Designing a minibinder for an XRE-family transcriptional regulator

The target is a DNA-binding transcriptional regulator with an XRE-family HTH domain.

Target sequence: MGNNENERLKLIRKALGYSQLDFAQSIGLTQGGYSDIERGKNGLSGKVKLMLINIHKININYLEKNQGEMFFIETPPDQPEVVNTTSDPNAGSDTKDRMIELLQADIKRLNAERDLYIELLQAKDKTIAALERQLKK

Starting binder: SPLERRIERIIRRIVRAIMRINRRVNGPEALTREQIRALAAAIGEYQEAGDEEGLEATLRKILGDAYKDPDGIEMIEILMDLIEDLMEAIHAL

The two are predicted to dock like this:
């Protein structure tokens, strides 16, 4: 028997690094309403599940059936290709400038994520080497 | 290998947790390279030698405003849980 949907929701939130308050806000809930769901007092509605899919890109089969990974793809930090769309082709240069600002901010954030990921990989390799050295004493 | 993939997945989650805490306490400003190196070094020293005091000092220096409210404290606790998960995964390797 696997864990239930509510426990898997908590695992998803932790994997995303959110507090209960911030996670609730990200999917349009109050903290209290979210807390009741996470602890099993209330079930997950279809509306909440759609918000999780749309906003956090969760794998619904993991949430509902404990099948597969929590997310379809955990994109590596060095792939910063997100274009948030405007579907208004008549938008003026202000809309283009705003989109450029959003992309530039996104690139800076993704570069910092990439740099931190690389540094943690290097720290992990150093830790492994140090532990192997200790075992050979 | 499955263990190496698990380690990489935990590291990505640690990165996301750190970035969310930074967003909360410093707004949209990205971590500097110096801050990134300090955080990675503190995590590495904790995992290698158990230097929890050094890790806490570094977290308080760079992300310390998170400790000023319960939501920030919860996010720090989530980060610490992930760091412990990484340490366990490294030792299983």
């Amino acid at each position: 028997m696997g864990n239930n949907e509510n426990e898997r929701l908590k695992l998803i939130r932790k994997a995303l690094g959110y507090s209960q308050l911030d996670f609730a806000q990200s999917i349009g809930l109050t903290q209290g309403g979210y807390s009741d769901i996470e602890r099993g007092k209330n079930g997950l509605s279809g509306k909440v599940k759609l918000m999780l899919i749309n906003i956090h890109k969760i794998n619904i089969n993991y949430l509902e059936k404990n099948q597969g990974e929590m997310f379809f793809i955990e994109t590596p930090p060095d792939q910063p290709e997100v274009v948030n769309t405007t579907s208004d082709p008549n938008a003026g240069s202000d809309t283009k400038d705003r989109m450029i600002e959003l992309l530039q901010a996104d690139i800076k954030r993704l570069n910092a994520e990439r740099d931190l990921y690389i540094e943690l990989l290097q720290a992990k390799d150093k830790t492994i080497a140090a532990l192997e050295r200790q075992l050979k004493k | 290998s499955p263990l190496e993939r698990r380690i990489e997945r935990i590291i990505r989650r640690i990165v996301r947790a750190i970035m969310r805490i930074n967003r909360r306490v410093n707004g949209p400003e990205a971590l500097t390279r110096e801050q990134i190196r300090a955080l990675a070094a503190a995590i590495g020293e904790y995992q290698e030698a158990g230097d929890e005091e050094g890790l806490e000092a570094t977290l308080r220096k760079i992300l310390g405003d998170a400790y000023k409210d319960p939501d920030g404290i919860e996010m720090i606790e989530i980060l610490m849980d992930l760091i412990e998960d990484l340490m366990e995964a490294i030792h299983a390797l």

Every structure and every change in binding described here is computed, not measured.

What does E8K/V15K/I78L do to the starting binder, our first parent? Binder Val15 packs against target Glu113, Leu116 and Tyr117. Binder Glu8 grazes target Tyr117 and Leu121, and binder Ile78 rests on target Lys14.

Result: A large loss is predicted, and the variant has no reliable placement on the target. Burying lysine's charge against a largely hydrophobic patch is a plausible cause, though the other edits may contribute.

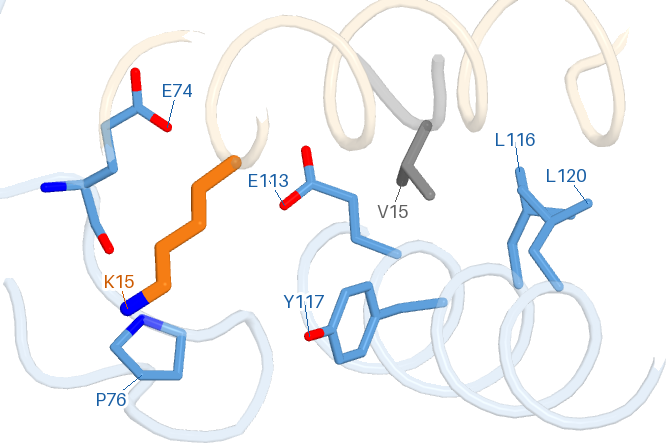
V15K overlaid on the parent's pose near target Glu113, Leu116 and Tyr117, with the old side chain gray, the new one orange and target residues blue. These views use one predicted model apiece and draw its polar contacts as dashes; only those that persist from model to model count as bonds in the text.

How does R12A/V15L/L31E fare? Binder Arg12 lies against target Tyr117, as does binder Val15, while binder Leu31 only brushes target Ala112.

Result: These edits are expected to reduce affinity. The binder shifts: its Leu15 meets target Ala112, Glu113 and Leu116, its Ala12 barely reaches Glu113, and its Glu31 has no stable partner. Neither position 12 nor 15 now covers target Tyr117, which may explain the loss.

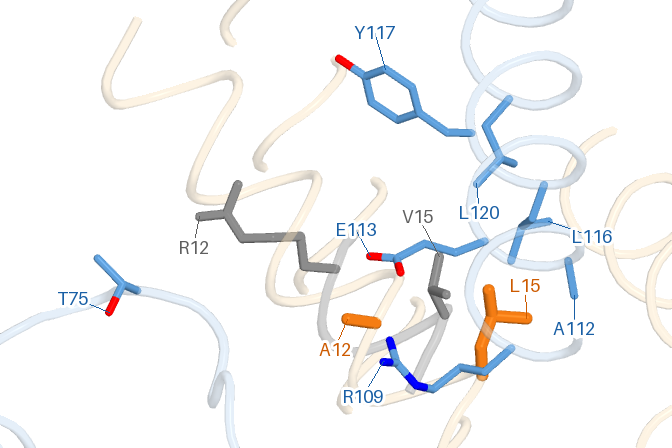
V15L and R12A near target Ala112, Glu113, Leu116 and Tyr117.

What about I18D alone? Binder Ile18, on helix 1, packs against target Leu116.

Result: The edit is predicted to be very damaging, with no dependable pose. Aspartate probably pays heavily to shed water beside a leucine that cannot pair with its charge.

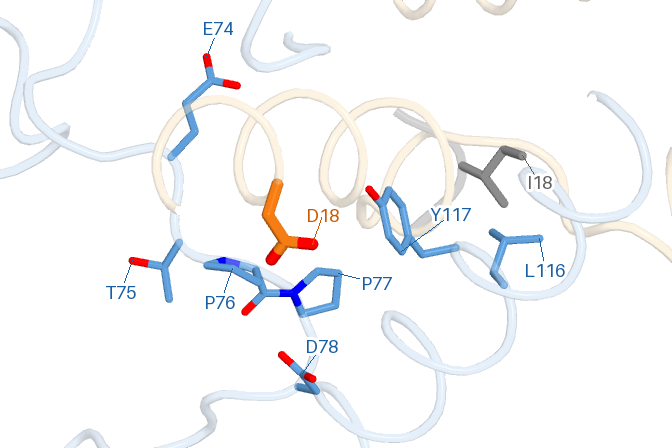
I18D overlaid on the parent's pose, with target Leu116 and Tyr117.

What happens with D71W? Binder Asp71, on helix 4, touches target Leu21.

Result: It is predicted to be harmless but no improvement, so the parent stays. Binder Trp71 hydrogen-bonds to target Ser19 and Asp22, while binder Arg13 loses its salt bridge to target Glu74. Gains and losses may cancel.

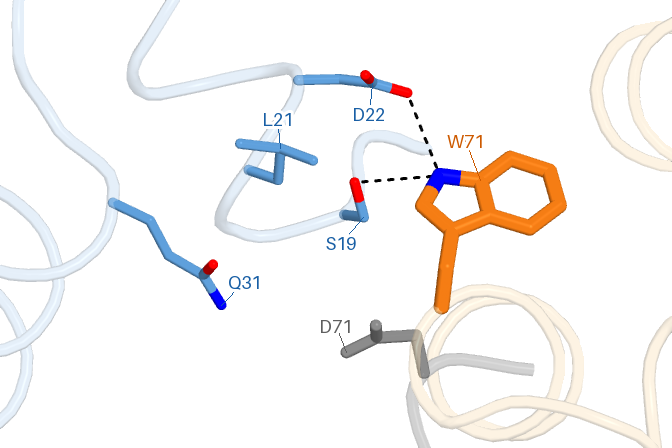
D71W beside target Ser19, Leu21 and Asp22.

Does L82T matter? Binder Leu82, also on helix 4, just grazes target Lys14.

Result: Predicted binding is about unchanged, and the edit is not kept. The smaller, polar threonine makes no lasting target contact, but there was apparently little to lose.

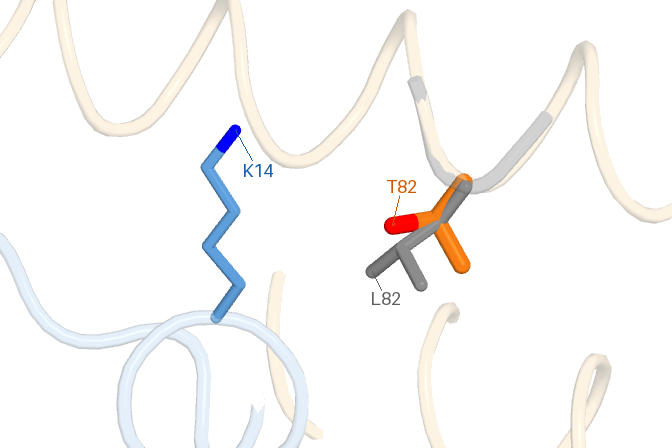
L82T near target Lys14.

What follows from R13I/G44S/E74L? Binder Arg13 forms a salt bridge with target Glu74. Binder Glu74 pairs with target Arg13 and hydrogen-bonds to the backbone of target Gln20. Binder Gly44 skims target Ala123 and Thr127.

Result: The combination is expected to hurt. The pose moves, binder Ile13 and Leu74 find no steady partners, and binder Ser44 only skims target Ala123. Trading complementary charges for hydrocarbon side chains likely accounts for the loss.

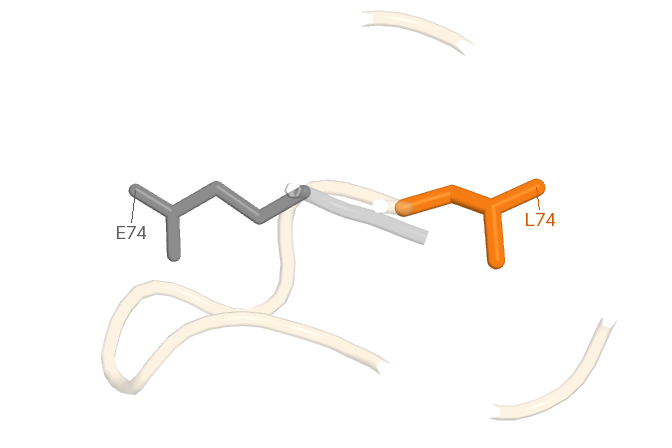
E74L, with the old binder overlaid on the new pose and no target residue near enough to draw.

How does R37Q/A40Y compare with the parent? Both positions sit on binder helix 2 facing target Glu119, Arg37 through a salt bridge and Ala40 through packing.

Result: The pair is predicted to be severely harmful, and no trustworthy complex emerges. Glutamine gives up the charge, and tyrosine may be too bulky for alanine's space. Either could be responsible.

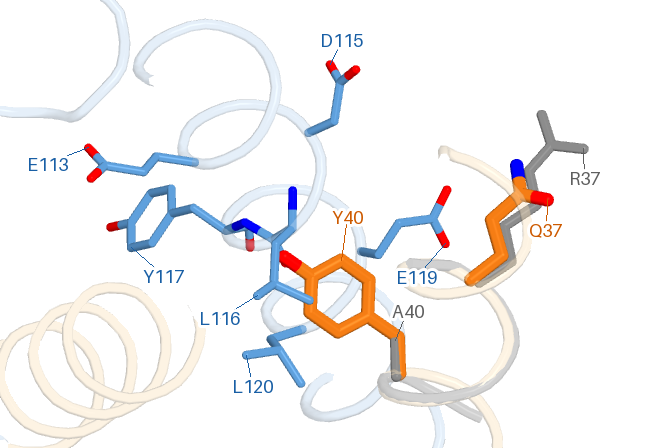
A40Y and R37Q overlaid on the parent's pose near target Asp115, Leu116 and Glu119.

And A40V/E48R/I90L? Besides binder Ala40 against target Glu119, this changes binder Glu48, against target Ala130, and binder Ile90, against target Lys124.

Result: Affinity is expected to fall sharply, and the binder's position is uncertain. Both variants that enlarge Ala40 fare badly, suggesting a tight space, although neither tests that edit alone.

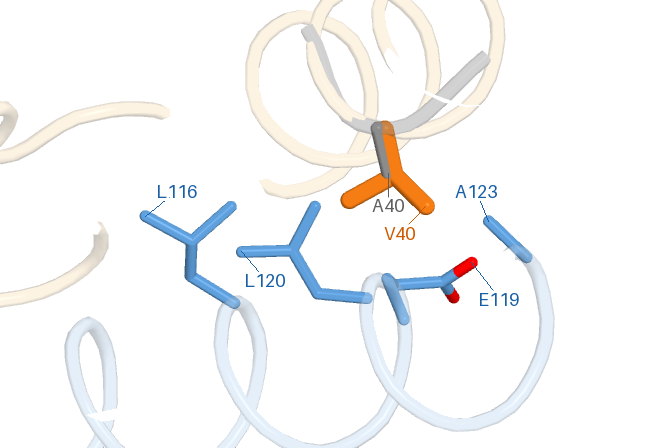
A40V overlaid on the parent's pose among target Leu116, Glu119, Leu120 and Ala123.

What does R20F do? Binder Arg20, on helix 1, lies against target Gly17 and Tyr18, hydrogen-bonding to Tyr18 and the backbone of target Leu16.

Result: This is a predicted gain, and the variant becomes the parent. The pose shifts, setting binder Phe20 against target Gly46, Lys49, Leu50, Ile53 and Ile60. Binder Arg23 gains a salt bridge to target Glu64, and binder Asp71 leaves target Leu21. The ring probably helps by burying a hydrophobic patch that suits arginine poorly.

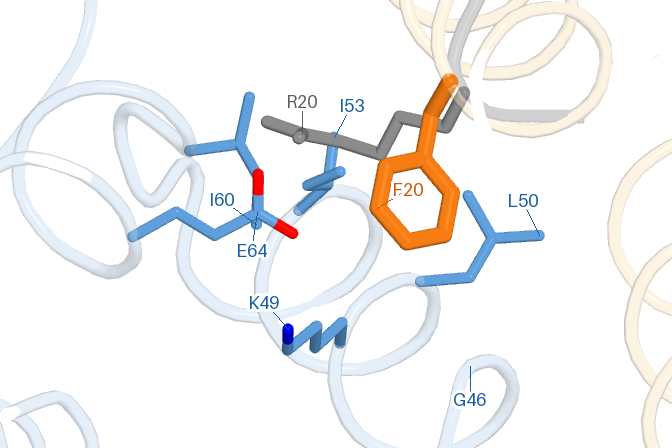
R20F by target Leu50, Ile53 and Ile60, with the old binder overlaid on the new pose.

What is the effect of F20L/R33K/I78V? In this parent, binder Phe20 fills the patch just described, binder Arg33 pairs with target Asp115, and binder Ile78 packs on target Lys47, Leu50 and Met51.

Result: The set is predicted to be harmful. Binder Leu20 no longer reaches target Gly46 or Ile60, binder Val78 misses target Met51, and binder Lys33 hardly meets target Asp115. Each edit is conservative but shrinks a side chain, and the lost reach probably adds up.

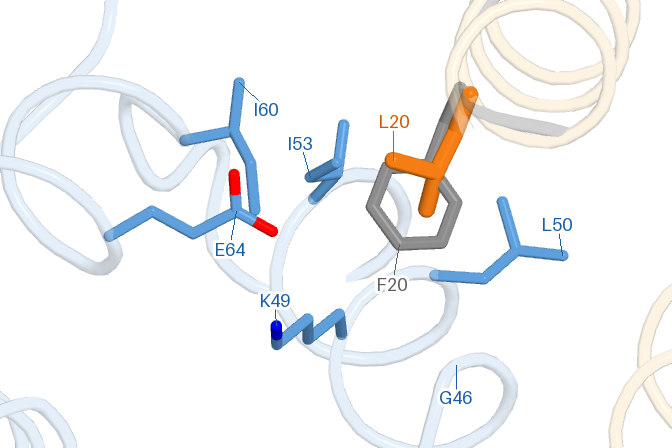
F20L with target Gly46, Leu50, Ile53 and Ile60.

How does R16K/E48L turn out? Binder Arg16 packs on target Ile53 and Phe72, and binder Glu48 on target Ala130.

Result: The pair is expected to enhance affinity, and both edits carry forward. Binder Lys16 retains that packing and adds a salt bridge to target Glu113. Binder Leu48 spreads across target Thr127, Ala130 and Leu131, a largely nonpolar surface that should suit it better than a charged residue. Their separate contributions are unknown.

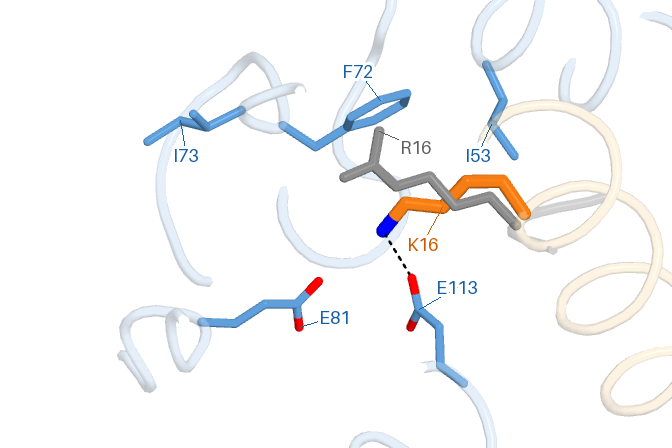
R16K beside target Ile53, Phe72 and Glu113.

What comes of R13E/R24L? Binder Arg13 hydrogen-bonds to the backbone of target Asn54 and forms a salt bridge with target Glu74. Binder Arg24 rests on target Gly46, near the like charge of target Lys49.

Result: A steep loss is predicted. Neither new residue holds a target contact, and binder Lys16 loses its bridge to target Glu113. Placing an acid near target Glu74 probably outweighs any relief of repulsion at position 24.

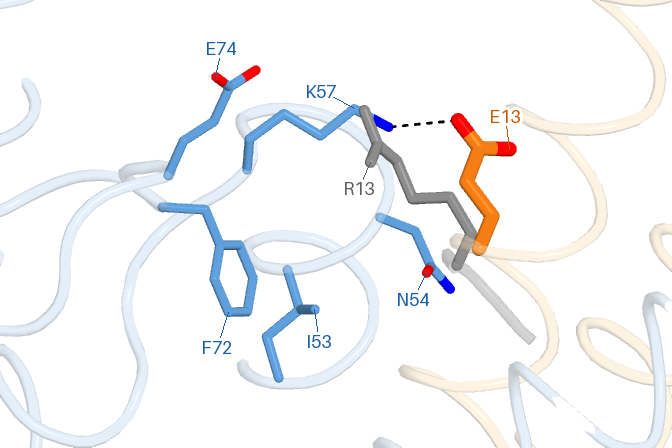
R13E near target Asn54, Lys57 and Glu74.

What about K16P/H91K? Binder Lys16 contacts target Ile53, Phe72 and Glu113, while binder His91 lies on target Leu131.

Result: The variant is expected to bind more weakly. Binder Pro16 only brushes target Ile53, binder Lys91 has no steady contact, and binder Arg13 loses its bridge to target Glu74. Proline cannot pair with an acid and, lacking a backbone NH, may also distort helix 1.

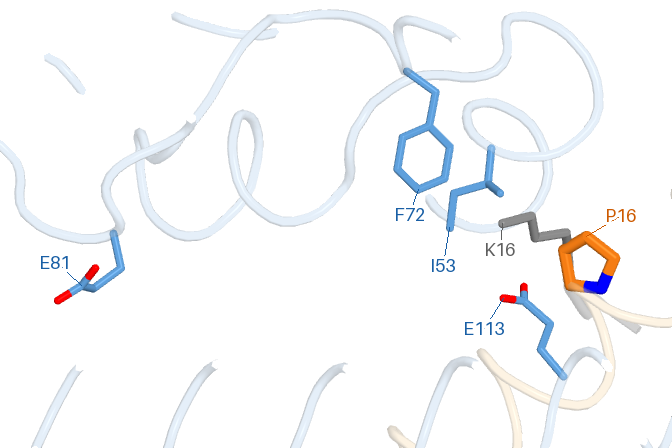
K16P near target Ile53, Phe72 and Glu113.

How does E8N/R12H/M19R fare? Binder Arg12 now packs on target Phe72, Glu74, Pro77 and Tyr117 and hydrogen-bonds to the backbone of target Thr75. Binder Met19 lies on target Glu113, and binder Glu8 grazes target Tyr117 and Leu121.

Result: The edits are predicted to be highly damaging. Binder His12 retains only target Phe72, and binder Asn8 stays peripheral. Binder Arg19 bridges to target Glu113 but sits near the positive target Arg109. Poorer coverage of the target loop and charge repulsion are both plausible causes.

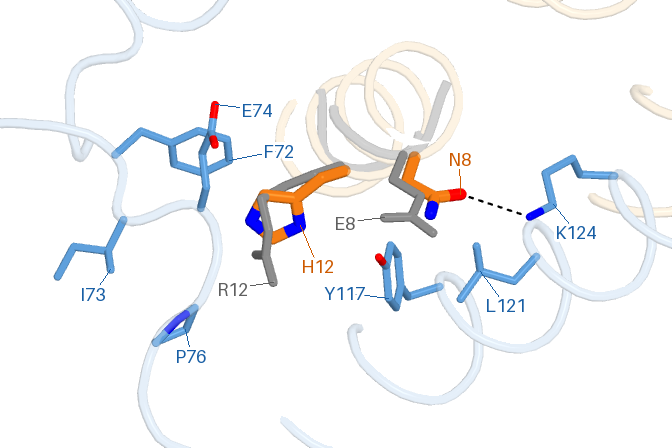
R12H and E8N with target Phe72, Glu74, Tyr117 and Leu121.

What happens with R12W/A17G/A30P? Binder Arg12 spans that same target loop and Tyr117. Binder Ala17 touches target Leu50, and Ala30, in a binder loop, touches target Lys108.

Result: The combination is predicted to be advantageous and becomes the parent. Binder Trp12 packs on target Phe72, Glu74, Thr75, Pro76, Glu113 and Tyr117, and hydrogen-bonds to the Ile73 backbone. Binder Pro30 adds contact with target Arg109, binder Glu29 pairs with target Lys108, and binder Gly17 barely meets target Leu50. Tryptophan's broad ring may fill space that alanine and histidine cannot, but its effect is not isolated.

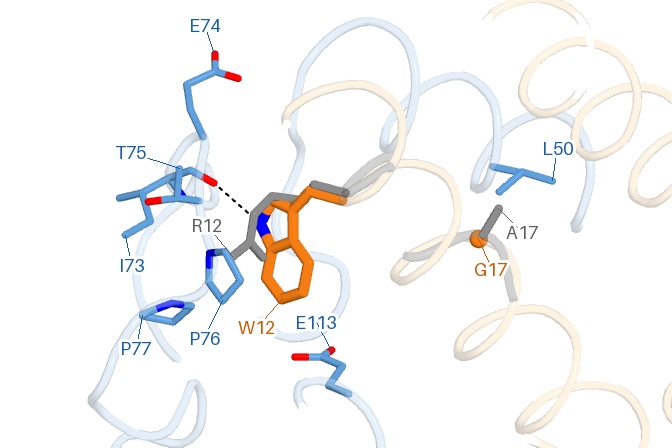
R12W and A17G with target Leu50, Ile73, Glu74, Pro76 and Glu113.

Does Q47H change anything? Binder Gln47, on helix 2, hydrogen-bonds to target Thr127.

Result: The edit is predicted to be tolerated, without benefit, and is not kept. Binder His47 only grazes target Thr127, suggesting that the hydrogen bond contributes little.

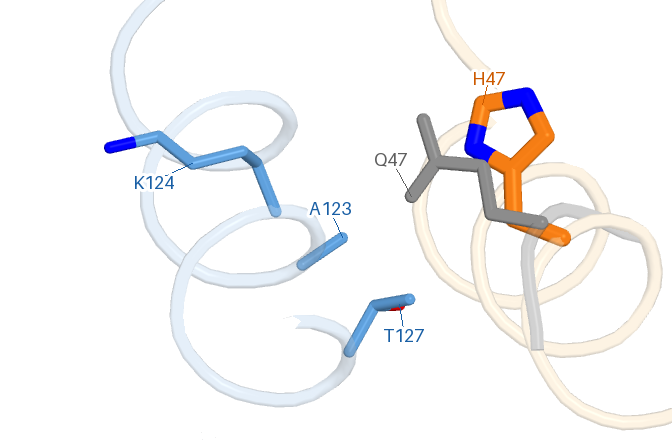
Q47H near target Ala123, Lys124 and Thr127.

The best design carries R12W/R16K/A17G/R20F/A30P/E48L and is predicted to bind far better than the starting binder.

Final binder: SPLERRIERIIWRIVKGIMFINRRVNGPEPLTREQIRALAAAIGEYQLAGDEEGLEATLRKILGDAYKDPDGIEMIEILMDLIEDLMEAIHAL

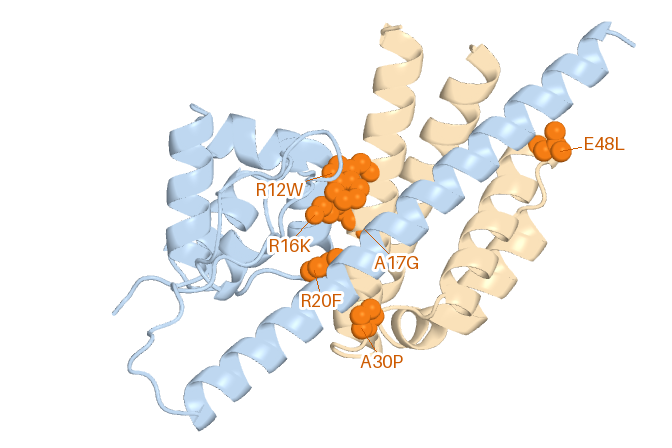
The final complex, with the target pale blue, the binder pale orange and side chains that differ from the start as orange spheres.

The predictions favor hydrophobic cover for the target helix bearing Leu116, Tyr117 and Leu120, supplied by binder Ile11, Val15, Ile18 and Met19, with leucine at binder position 48 farther along by target Leu131. They also favor large aromatics: phenylalanine at binder position 20 against target Leu50, Ile53 and Ile60, and tryptophan at 12 between the target's Phe72 to Pro76 loop and Tyr117. Positive side chains at binder positions 13 and 16 suit target Glu74 and Glu113.

They disfavor an acid at binder position 18 and, less certainly because the edits came in groups, charge at 15, an acid at 13, proline at 16, bulk at 40 and smaller side chains at 12 or 20. Only the effects at 18 and of phenylalanine replacing arginine at 20 rest on single edits. The substitutions tried at binder positions 47, 71 and 82 make little predicted difference, though the last two were tested only in the starting pose.